# Fitting a nanobody to a TfoX/Sxy family protein

How do you cover a patch of methionines, leucines and aromatic rings when arginines and lysines lie among them? Nonpolar side chains gain from burial, while charges and backbone groups need partners or water. That is the problem posed by this surface of strands and loops on a TfoX/Sxy family protein from Acuticoccus. All structures and binding effects here are computed, not measured.

The target sequence, possibly one domain of the protein: MDEADLQDLFAPFGPVTVNRMFGGKGVWADGVMIALVAYGELYMKTDAANAPMFEGEAPFSFRRGEKTITTNLVKLPAACFDDADMLVRYAASSLEAARRSAAKKPPRRARRGVRKER

The starting nanobody (VHH): QVQLQESGGGLVQAGGSLRLSCAASGRTDDIVAYAWFRQTPGKEREFVAAILLNFDASLYADSVKGRLTISRGNAKNTVSLQMNVLKPDDTAVYYCAAQAMRGYKSTEYWGQGTQVTVSS

Numbering is sequential along each chain, rather than by an antibody scheme. Substitutions always refer to the binder, and each variant is built on and compared with the current lead, the best design so far.

## 1. What do larger hydrophobes do in CDR1 and CDR2?

With p.Ala35Phe/p.Asp56Leu, predicted affinity falls sharply, and no reliable pose emerges. In the starting design, binder Ala35 sits against target Phe22, and binder Asp56 forms a salt bridge with target Arg64. A ring may crowd the first spot, and leucine cannot pair with a charge, but either could be responsible.

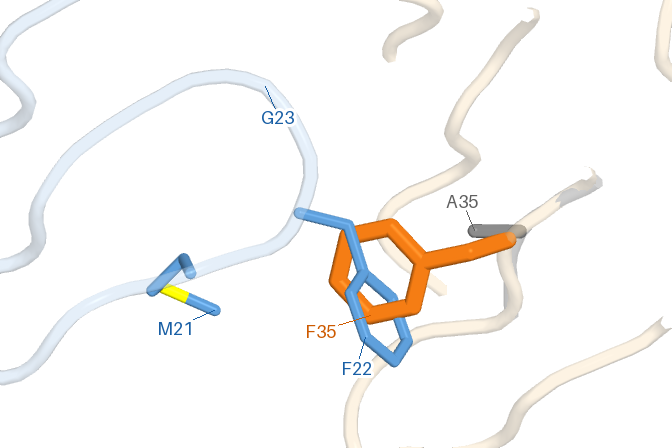
The p.Ala35Phe variant laid onto the earlier pose near target Met21, Phe22 and Gly23, with the old side chain gray, the new one orange and the target blue. Each close-up shows one of several predicted models, with close polar atoms joined by dashes; only those that persist from model to model count as bonds in the text.

## 2. How do modest changes across CDR2 and CDR3 fare?

The variant p.Ala57Val/p.Ser58Ala/p.Ala98Leu/p.Glu108Asp is predicted to bind better and becomes the current lead. Binder Val57 keeps alanine's contacts with target Phe60 and Phe62 and also reaches Thr71. The other substituted positions keep their partners, while binder Phe55 gains target Ala35 and binder Tyr104 gains target Trp28. Fuller nonpolar packing plausibly helps, though the credit is shared.

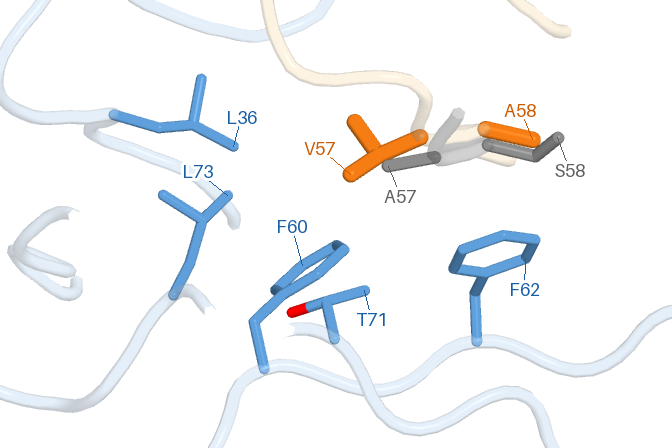
Substitutions p.Ala57Val/p.Ser58Ala beside target Phe60, Phe62 and Thr71.

## 3. Does phenylalanine suit positions 59 and 104?

Predicted affinity drops steeply with p.Leu59Phe/p.Tyr104Phe. In CDR2, Phe59 keeps leucine's partners and adds target Leu36. In CDR3, Phe104 still touches target Trp28 but loses tyrosine's contact with Thr17 and its hydrogen bond to the Gly31 backbone. Binder Ala33 also leaves target Phe22. These losses may outweigh the added packing.

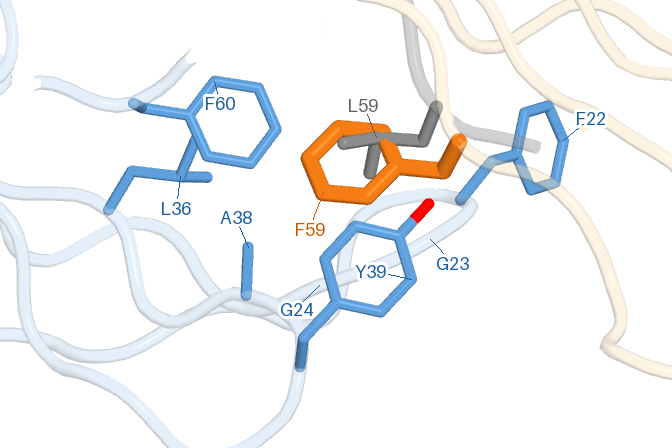
Substitution p.Leu59Phe among target Gly23, Leu36, Ala38, Tyr39 and Phe60.

## 4. What about rings and a shifted charge in CDR2?

The combination p.Leu53Phe/p.Asn54Asp/p.Asp56Phe is predicted to bind worse. Neither ring finds much to cover: Phe53 has no stable partner, and Phe56 only grazes target Phe62, as aspartate did. Binder position 54 loosens against target Met33, and binder Leu52 and Phe55 lose target Met21 and Ala35, respectively.

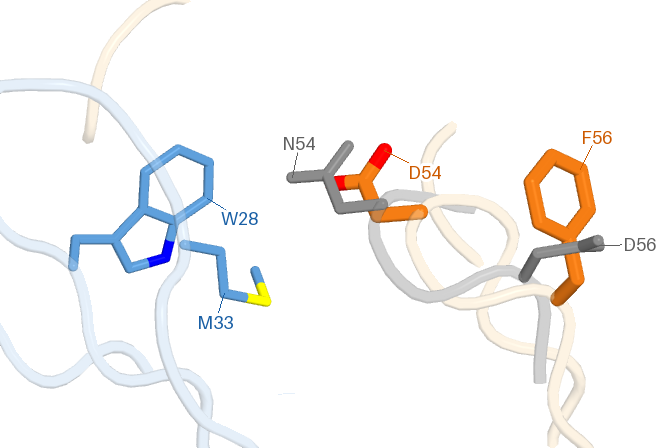
Substitutions p.Asn54Asp/p.Asp56Phe with target Trp28 and Met33.

## 5. Can CDR2's hydrophobes change shape?

With p.Leu52Ile/p.Phe55Met/p.Ala58Tyr, predicted affinity falls. Binder Phe55 spans target Met33, Ala35, Leu36 and Leu73, whereas methionine reaches only Met33 and Leu73. Binder position 52 also loses target Leu36, although Tyr58 adds target Arg64. A flexible chain probably covers these strands less well than a broad ring.

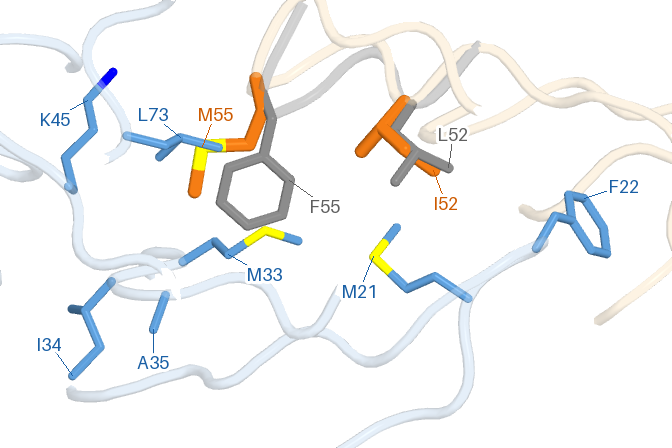
Substitutions p.Leu52Ile/p.Phe55Met near target Met21, Met33, Ala35 and Leu73.

## 6. What do an extra carbon and an acid change?

Predicted affinity holds about level with p.Val32Ile/p.Asn54Asp, and the current lead stays. In CDR1, Ile32 rests against target Met21, which valine only brushes, and binder Asp54 keeps asparagine's contact with target Met33. Binder Gln99 gains a hydrogen bond to the target Phe22 backbone, but binder Met101 loses target Asn19.

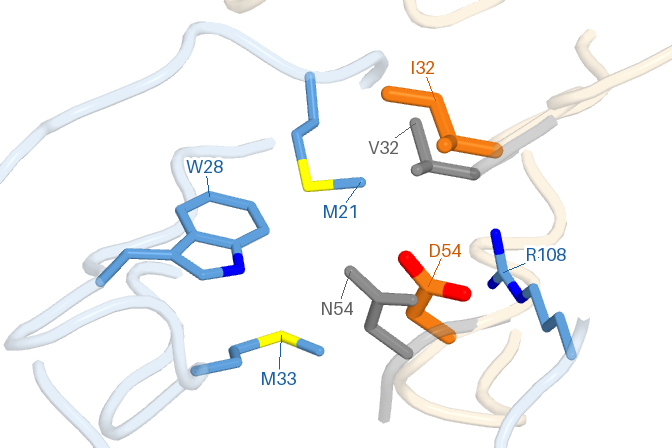
Substitutions p.Val32Ile/p.Asn54Asp near target Met21, Trp28 and Met33.

## 7. What if aromatic bulk moves between loops?

The variant p.Asp29Phe/p.Leu53Trp/p.Tyr104Asn is predicted to bind far worse. Neither new ring, in CDR1 or CDR2, settles on the target. Binder Asn104 only skims target Thr17 and Asn19, giving up tyrosine's packing and its hydrogen bond to target Gly31. The variant seems to trade working contacts for idle hydrophobic surface.

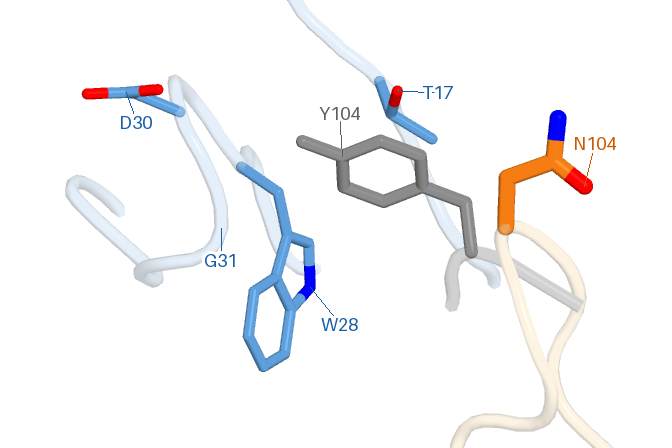
Substitution p.Tyr104Asn near target Thr17, Trp28 and Gly31.

## 8. How does arginine fare at the interface?

For p.Ala33Arg/p.Phe55Leu/p.Leu59Arg/p.Leu98Met, predicted affinity plunges, leaving no trustworthy pose. In the current lead, binder Ala33 touches target Phe22, and binder Leu59 lies against target Gly23, Ala38, Tyr39 and Phe60. Long, charged side chains are probably costly in such nonpolar surroundings, though the ring at binder position 55 disappears too.

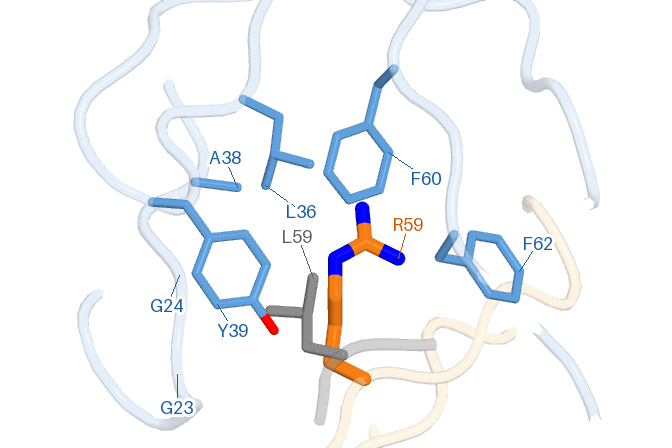
Substitution p.Leu59Arg near target Gly23, Ala38, Tyr39 and Phe60.

## 9. What does more branching do in CDR2?

Predicted affinity declines with p.Ala50Leu/p.Asn54Val/p.Ala58Val/p.Leu59Ile. The enlarged binder residues 50 and 58 find nothing beyond their existing partners, target Phe22 and Phe62, and Val54 loosens against target Met33. Binder Ile59 gains target Leu36 but loses Gly23 and Phe60. Added hydrophobicity apparently does not make a better fit here.

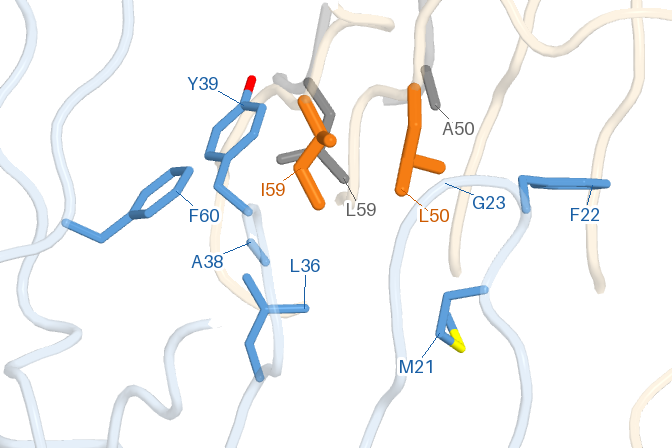
Substitutions p.Ala50Leu/p.Leu59Ile near target Phe22, Gly23, Leu36 and Phe60.

## 10. How do new charges play out?

The variant p.Asn54Asp/p.Leu98Ala/p.Gln99Lys/p.Asp108Glu is predicted to bind about as well as the current lead, which stays. In CDR3, Lys99 preserves glutamine's hydrogen bond to the target Arg20 backbone and its packing against Phe22. Binder positions 98 and 108 also keep their contacts, so little changes beyond a looser touch between binder position 54 and target Met33.

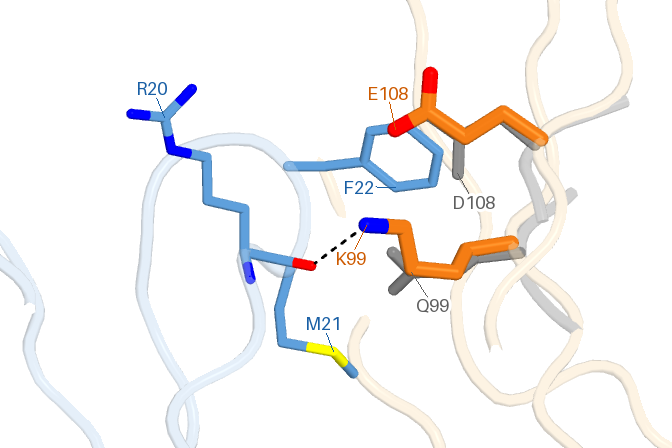
Substitutions p.Gln99Lys/p.Asp108Glu beside target Arg20, Met21 and Phe22.

## 11. What happens when tyrosine changes address?

With p.Asp29Glu/p.Phe55Tyr/p.Tyr104Leu, the design is predicted to bind worse. Binder Tyr55 keeps target Met33 and Leu36 but loses Ala35 and Leu73, perhaps because its hydroxyl displaces the ring. Binder Leu104 retains none of tyrosine's contacts, and position 29 has no lasting partner with either acid.

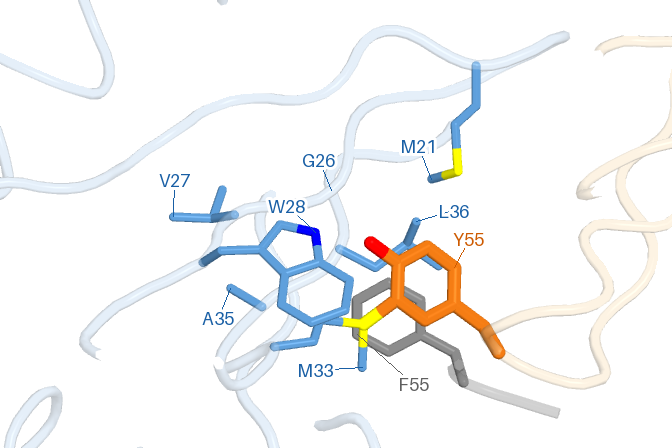
Substitution p.Phe55Tyr near target Met33, Ala35 and Leu36.

## 12. What replaces two CDR2 leucines, and to what effect?

Predicted affinity rises with p.Leu52Val/p.Leu59Tyr, making this the current lead. Binder Tyr59 gives up target Phe60 but packs along the Phe22–Gly24 loop and hydrogen bonds to the backbone of target Met21 and Phe22, which leucine's side chain cannot do. Binder Val52 exchanges target Leu36 for Met33, and binder Phe55 reaches target Lys45. Either substitution may contribute.

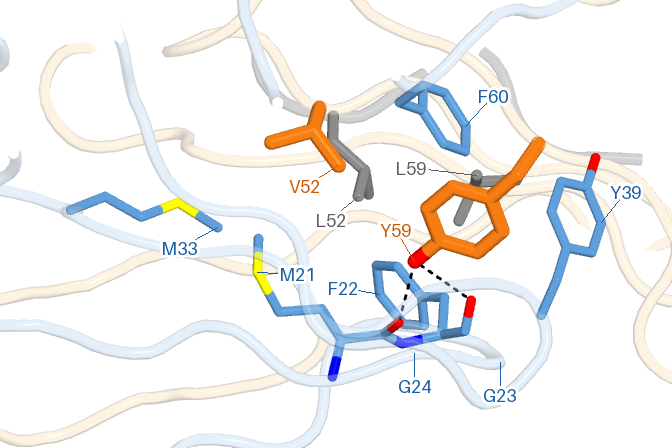
Substitutions p.Leu52Val/p.Leu59Tyr near target Met21, Phe22, Gly23 and Met33.

## 13. How do histidine and proline sit in CDR2?

The variant p.Ala50His/p.Asp56Asn/p.Tyr59Pro is predicted to bind much worse, and its pose is unresolved. Proline cannot reproduce binder Tyr59's hydrogen bonds and may distort the strand. Histidine adds polar bulk near target Phe22, and asparagine removes a charge near target Arg64. Without a pose, these remain possibilities.

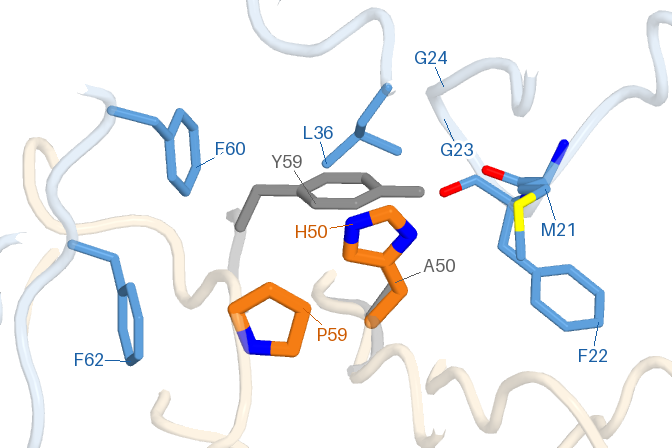
The p.Ala50His/p.Tyr59Pro substitutions laid onto the earlier pose near target Met21, Phe22 and Gly23.

## 14. What if two tyrosines give way and lysine enters?

With p.Tyr59Leu/p.Gln99Lys/p.Tyr104Gly, predicted affinity rises, and all three substitutions carry forward. Binder Lys99 loses glutamine's hydrogen bond to target Asn19 but keeps the one to the Arg20 backbone and extends its packing to Arg20 and Met21. Binder Leu59 gives up tyrosine's hydrogen bonds while regaining target Phe60, and Gly104 loses target Thr17. The contacts only partly explain this gain, but neither tyrosine is indispensable.

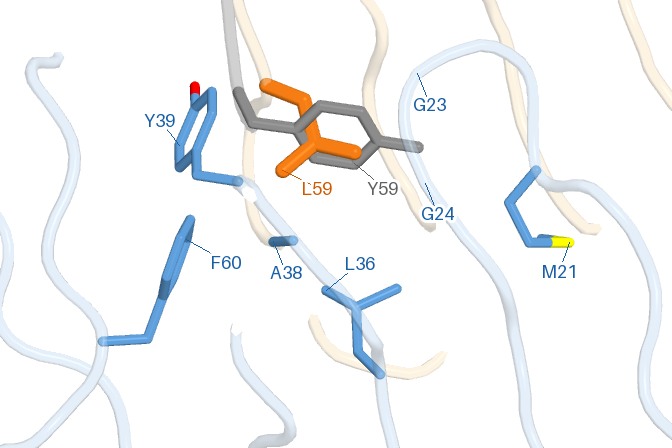
Substitution p.Tyr59Leu beside target Gly23, Tyr39 and Phe60.

## 15. What do earlier CDR3 residues do in this setting?

The pair p.Lys99Gln/p.Asp108Glu lowers predicted affinity. Binder Gln99 keeps the hydrogen bond to the target Arg20 backbone but loses lysine's packing against Arg20 and Met21. Binder Val32 also leaves target Met21, while Glu108 touches target Phe22 as aspartate does. Thinner coverage of Met21 may be the cost.

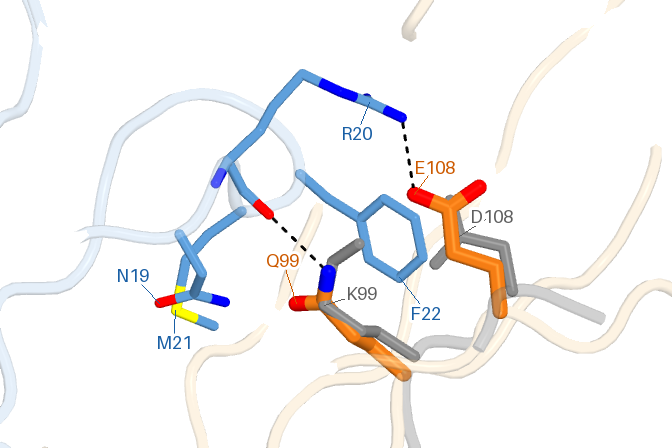
Substitutions p.Lys99Gln/p.Asp108Glu beside target Arg20, Met21 and Phe22.

## 16. How do leucines and an acid suit the CDR2 tip?

The variant p.Val52Leu/p.Asn54Asp/p.Phe55Leu is predicted to bind worse. Binder Leu55 holds target Met33, Leu36 and Leu73 but misses Ile34, Ala35 and Lys45, which the ring reaches. Binder positions 52 and 54 both let go of target Met33. A new backbone hydrogen bond between binder Asp54 and target Lys105 apparently fails to compensate.

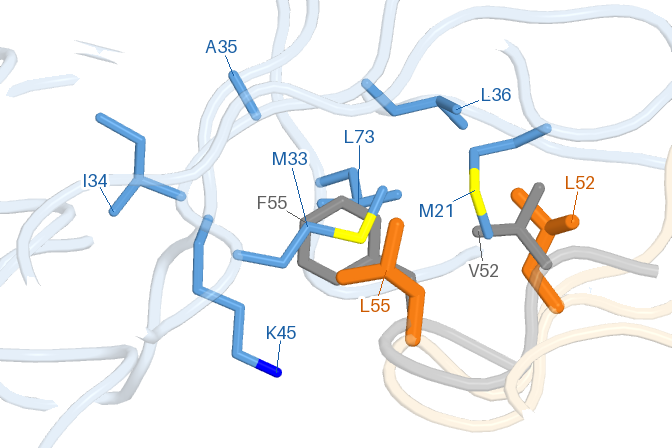
Substitutions p.Val52Leu/p.Phe55Leu near target Met33, Ile34, Ala35 and Lys45.

## 17. What comes of threonine, isoleucine and glycine together?

Predicted affinity falls a long way with p.Phe55Thr/p.Leu59Ile/p.Ser106Gly. Of the ring's broad footprint, binder Thr55 keeps only target Leu73, probably the main loss. Binder Ile59 swaps target Phe60 for Ala38, and Gly106 in CDR3 only brushes target Asn19, as serine does.

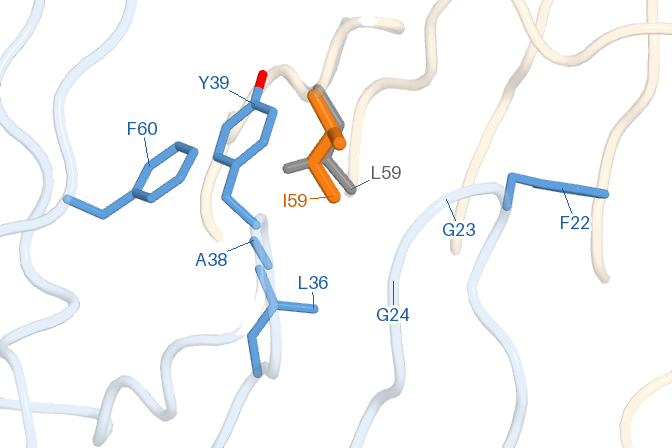
Substitution p.Leu59Ile near target Gly23, Ala38, Tyr39 and Phe60.

## 18. What if bulk shifts from CDR2 to CDR3?

The variant p.Leu59Val/p.Lys99Gln/p.Ser106Ile is predicted to bind better and takes over as the current lead. Binder Ile106 packs against target Asn19, where serine makes only glancing contact. Binder Gln99 keeps target Met21 and Phe22, and its hydrogen bond moves from the Arg20 backbone to that of Phe22. Binder Val59 loses target Phe60 but keeps Gly23 and Tyr39. Elsewhere, binder Ala50 and Trp110 join the packing around target Phe22 as Ala33 leaves it. The gain may reflect this overall resettling.

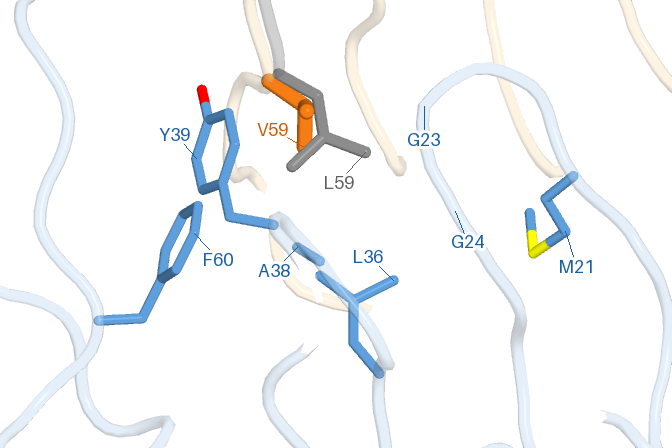
Substitution p.Leu59Val near target Gly23, Tyr39 and Phe60.

## What this target asks of a binder

The best design overall is variant 18, with a confidently modelled interface and far higher predicted affinity than the start. It carries p.Leu52Val/p.Ala57Val/p.Ser58Ala/p.Leu59Val/p.Ala98Leu/p.Tyr104Gly/p.Ser106Ile/p.Glu108Asp.

Its sequence: QVQLQESGGGLVQAGGSLRLSCAASGRTDDIVAYAWFRQTPGKEREFVAAIVLNFDVAVYADSVKGRLTISRGNAKNTVSLQMNVLKPDDTAVYYCALQAMRGGKITDYWGQGTQVTVSS

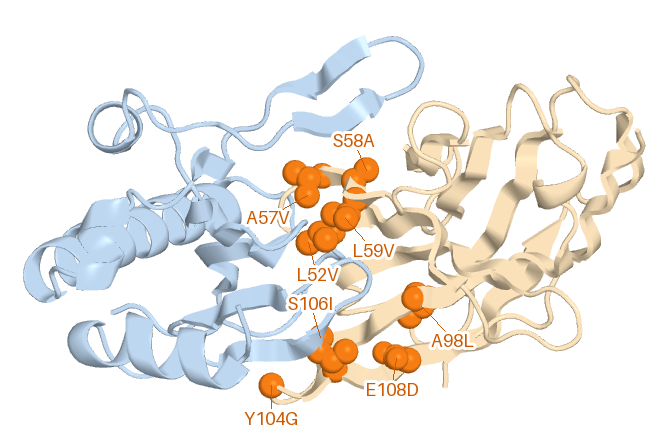
The final complex, with the target pale blue, the binder pale orange and side chains that differ from the start as orange spheres.

Because substitutions always come in groups, the lessons are inferences. The predictions favor a pocket for target Phe22, lined by small binder residues at 35, 50 and 97 and the framework aromatics Phe37, Phe47 and Trp110. They also favor phenylalanine at binder position 55, spread across target Met33 to Leu36, Lys45 and Leu73; every variant replacing it is predicted to bind worse.

Around these anchors, compact nonpolar residues do well: binder Val52 on target Met33, Val57 and Ala58 on target Phe62, and Ile106 on target Asn19. Binder position 59 accepts valine, leucine or tyrosine against target Gly23 and Tyr39, depending on context. Position 99 suits glutamine or lysine, which can both pack and hydrogen bond to the target backbone, and binder Asp56 offers a salt bridge to target Arg64.

The predictions argue against bulky or charged replacements for the alanines around target Phe22, arginine or proline at binder position 59, and rings at binder positions 29, 53 and 56, where they find little to cover.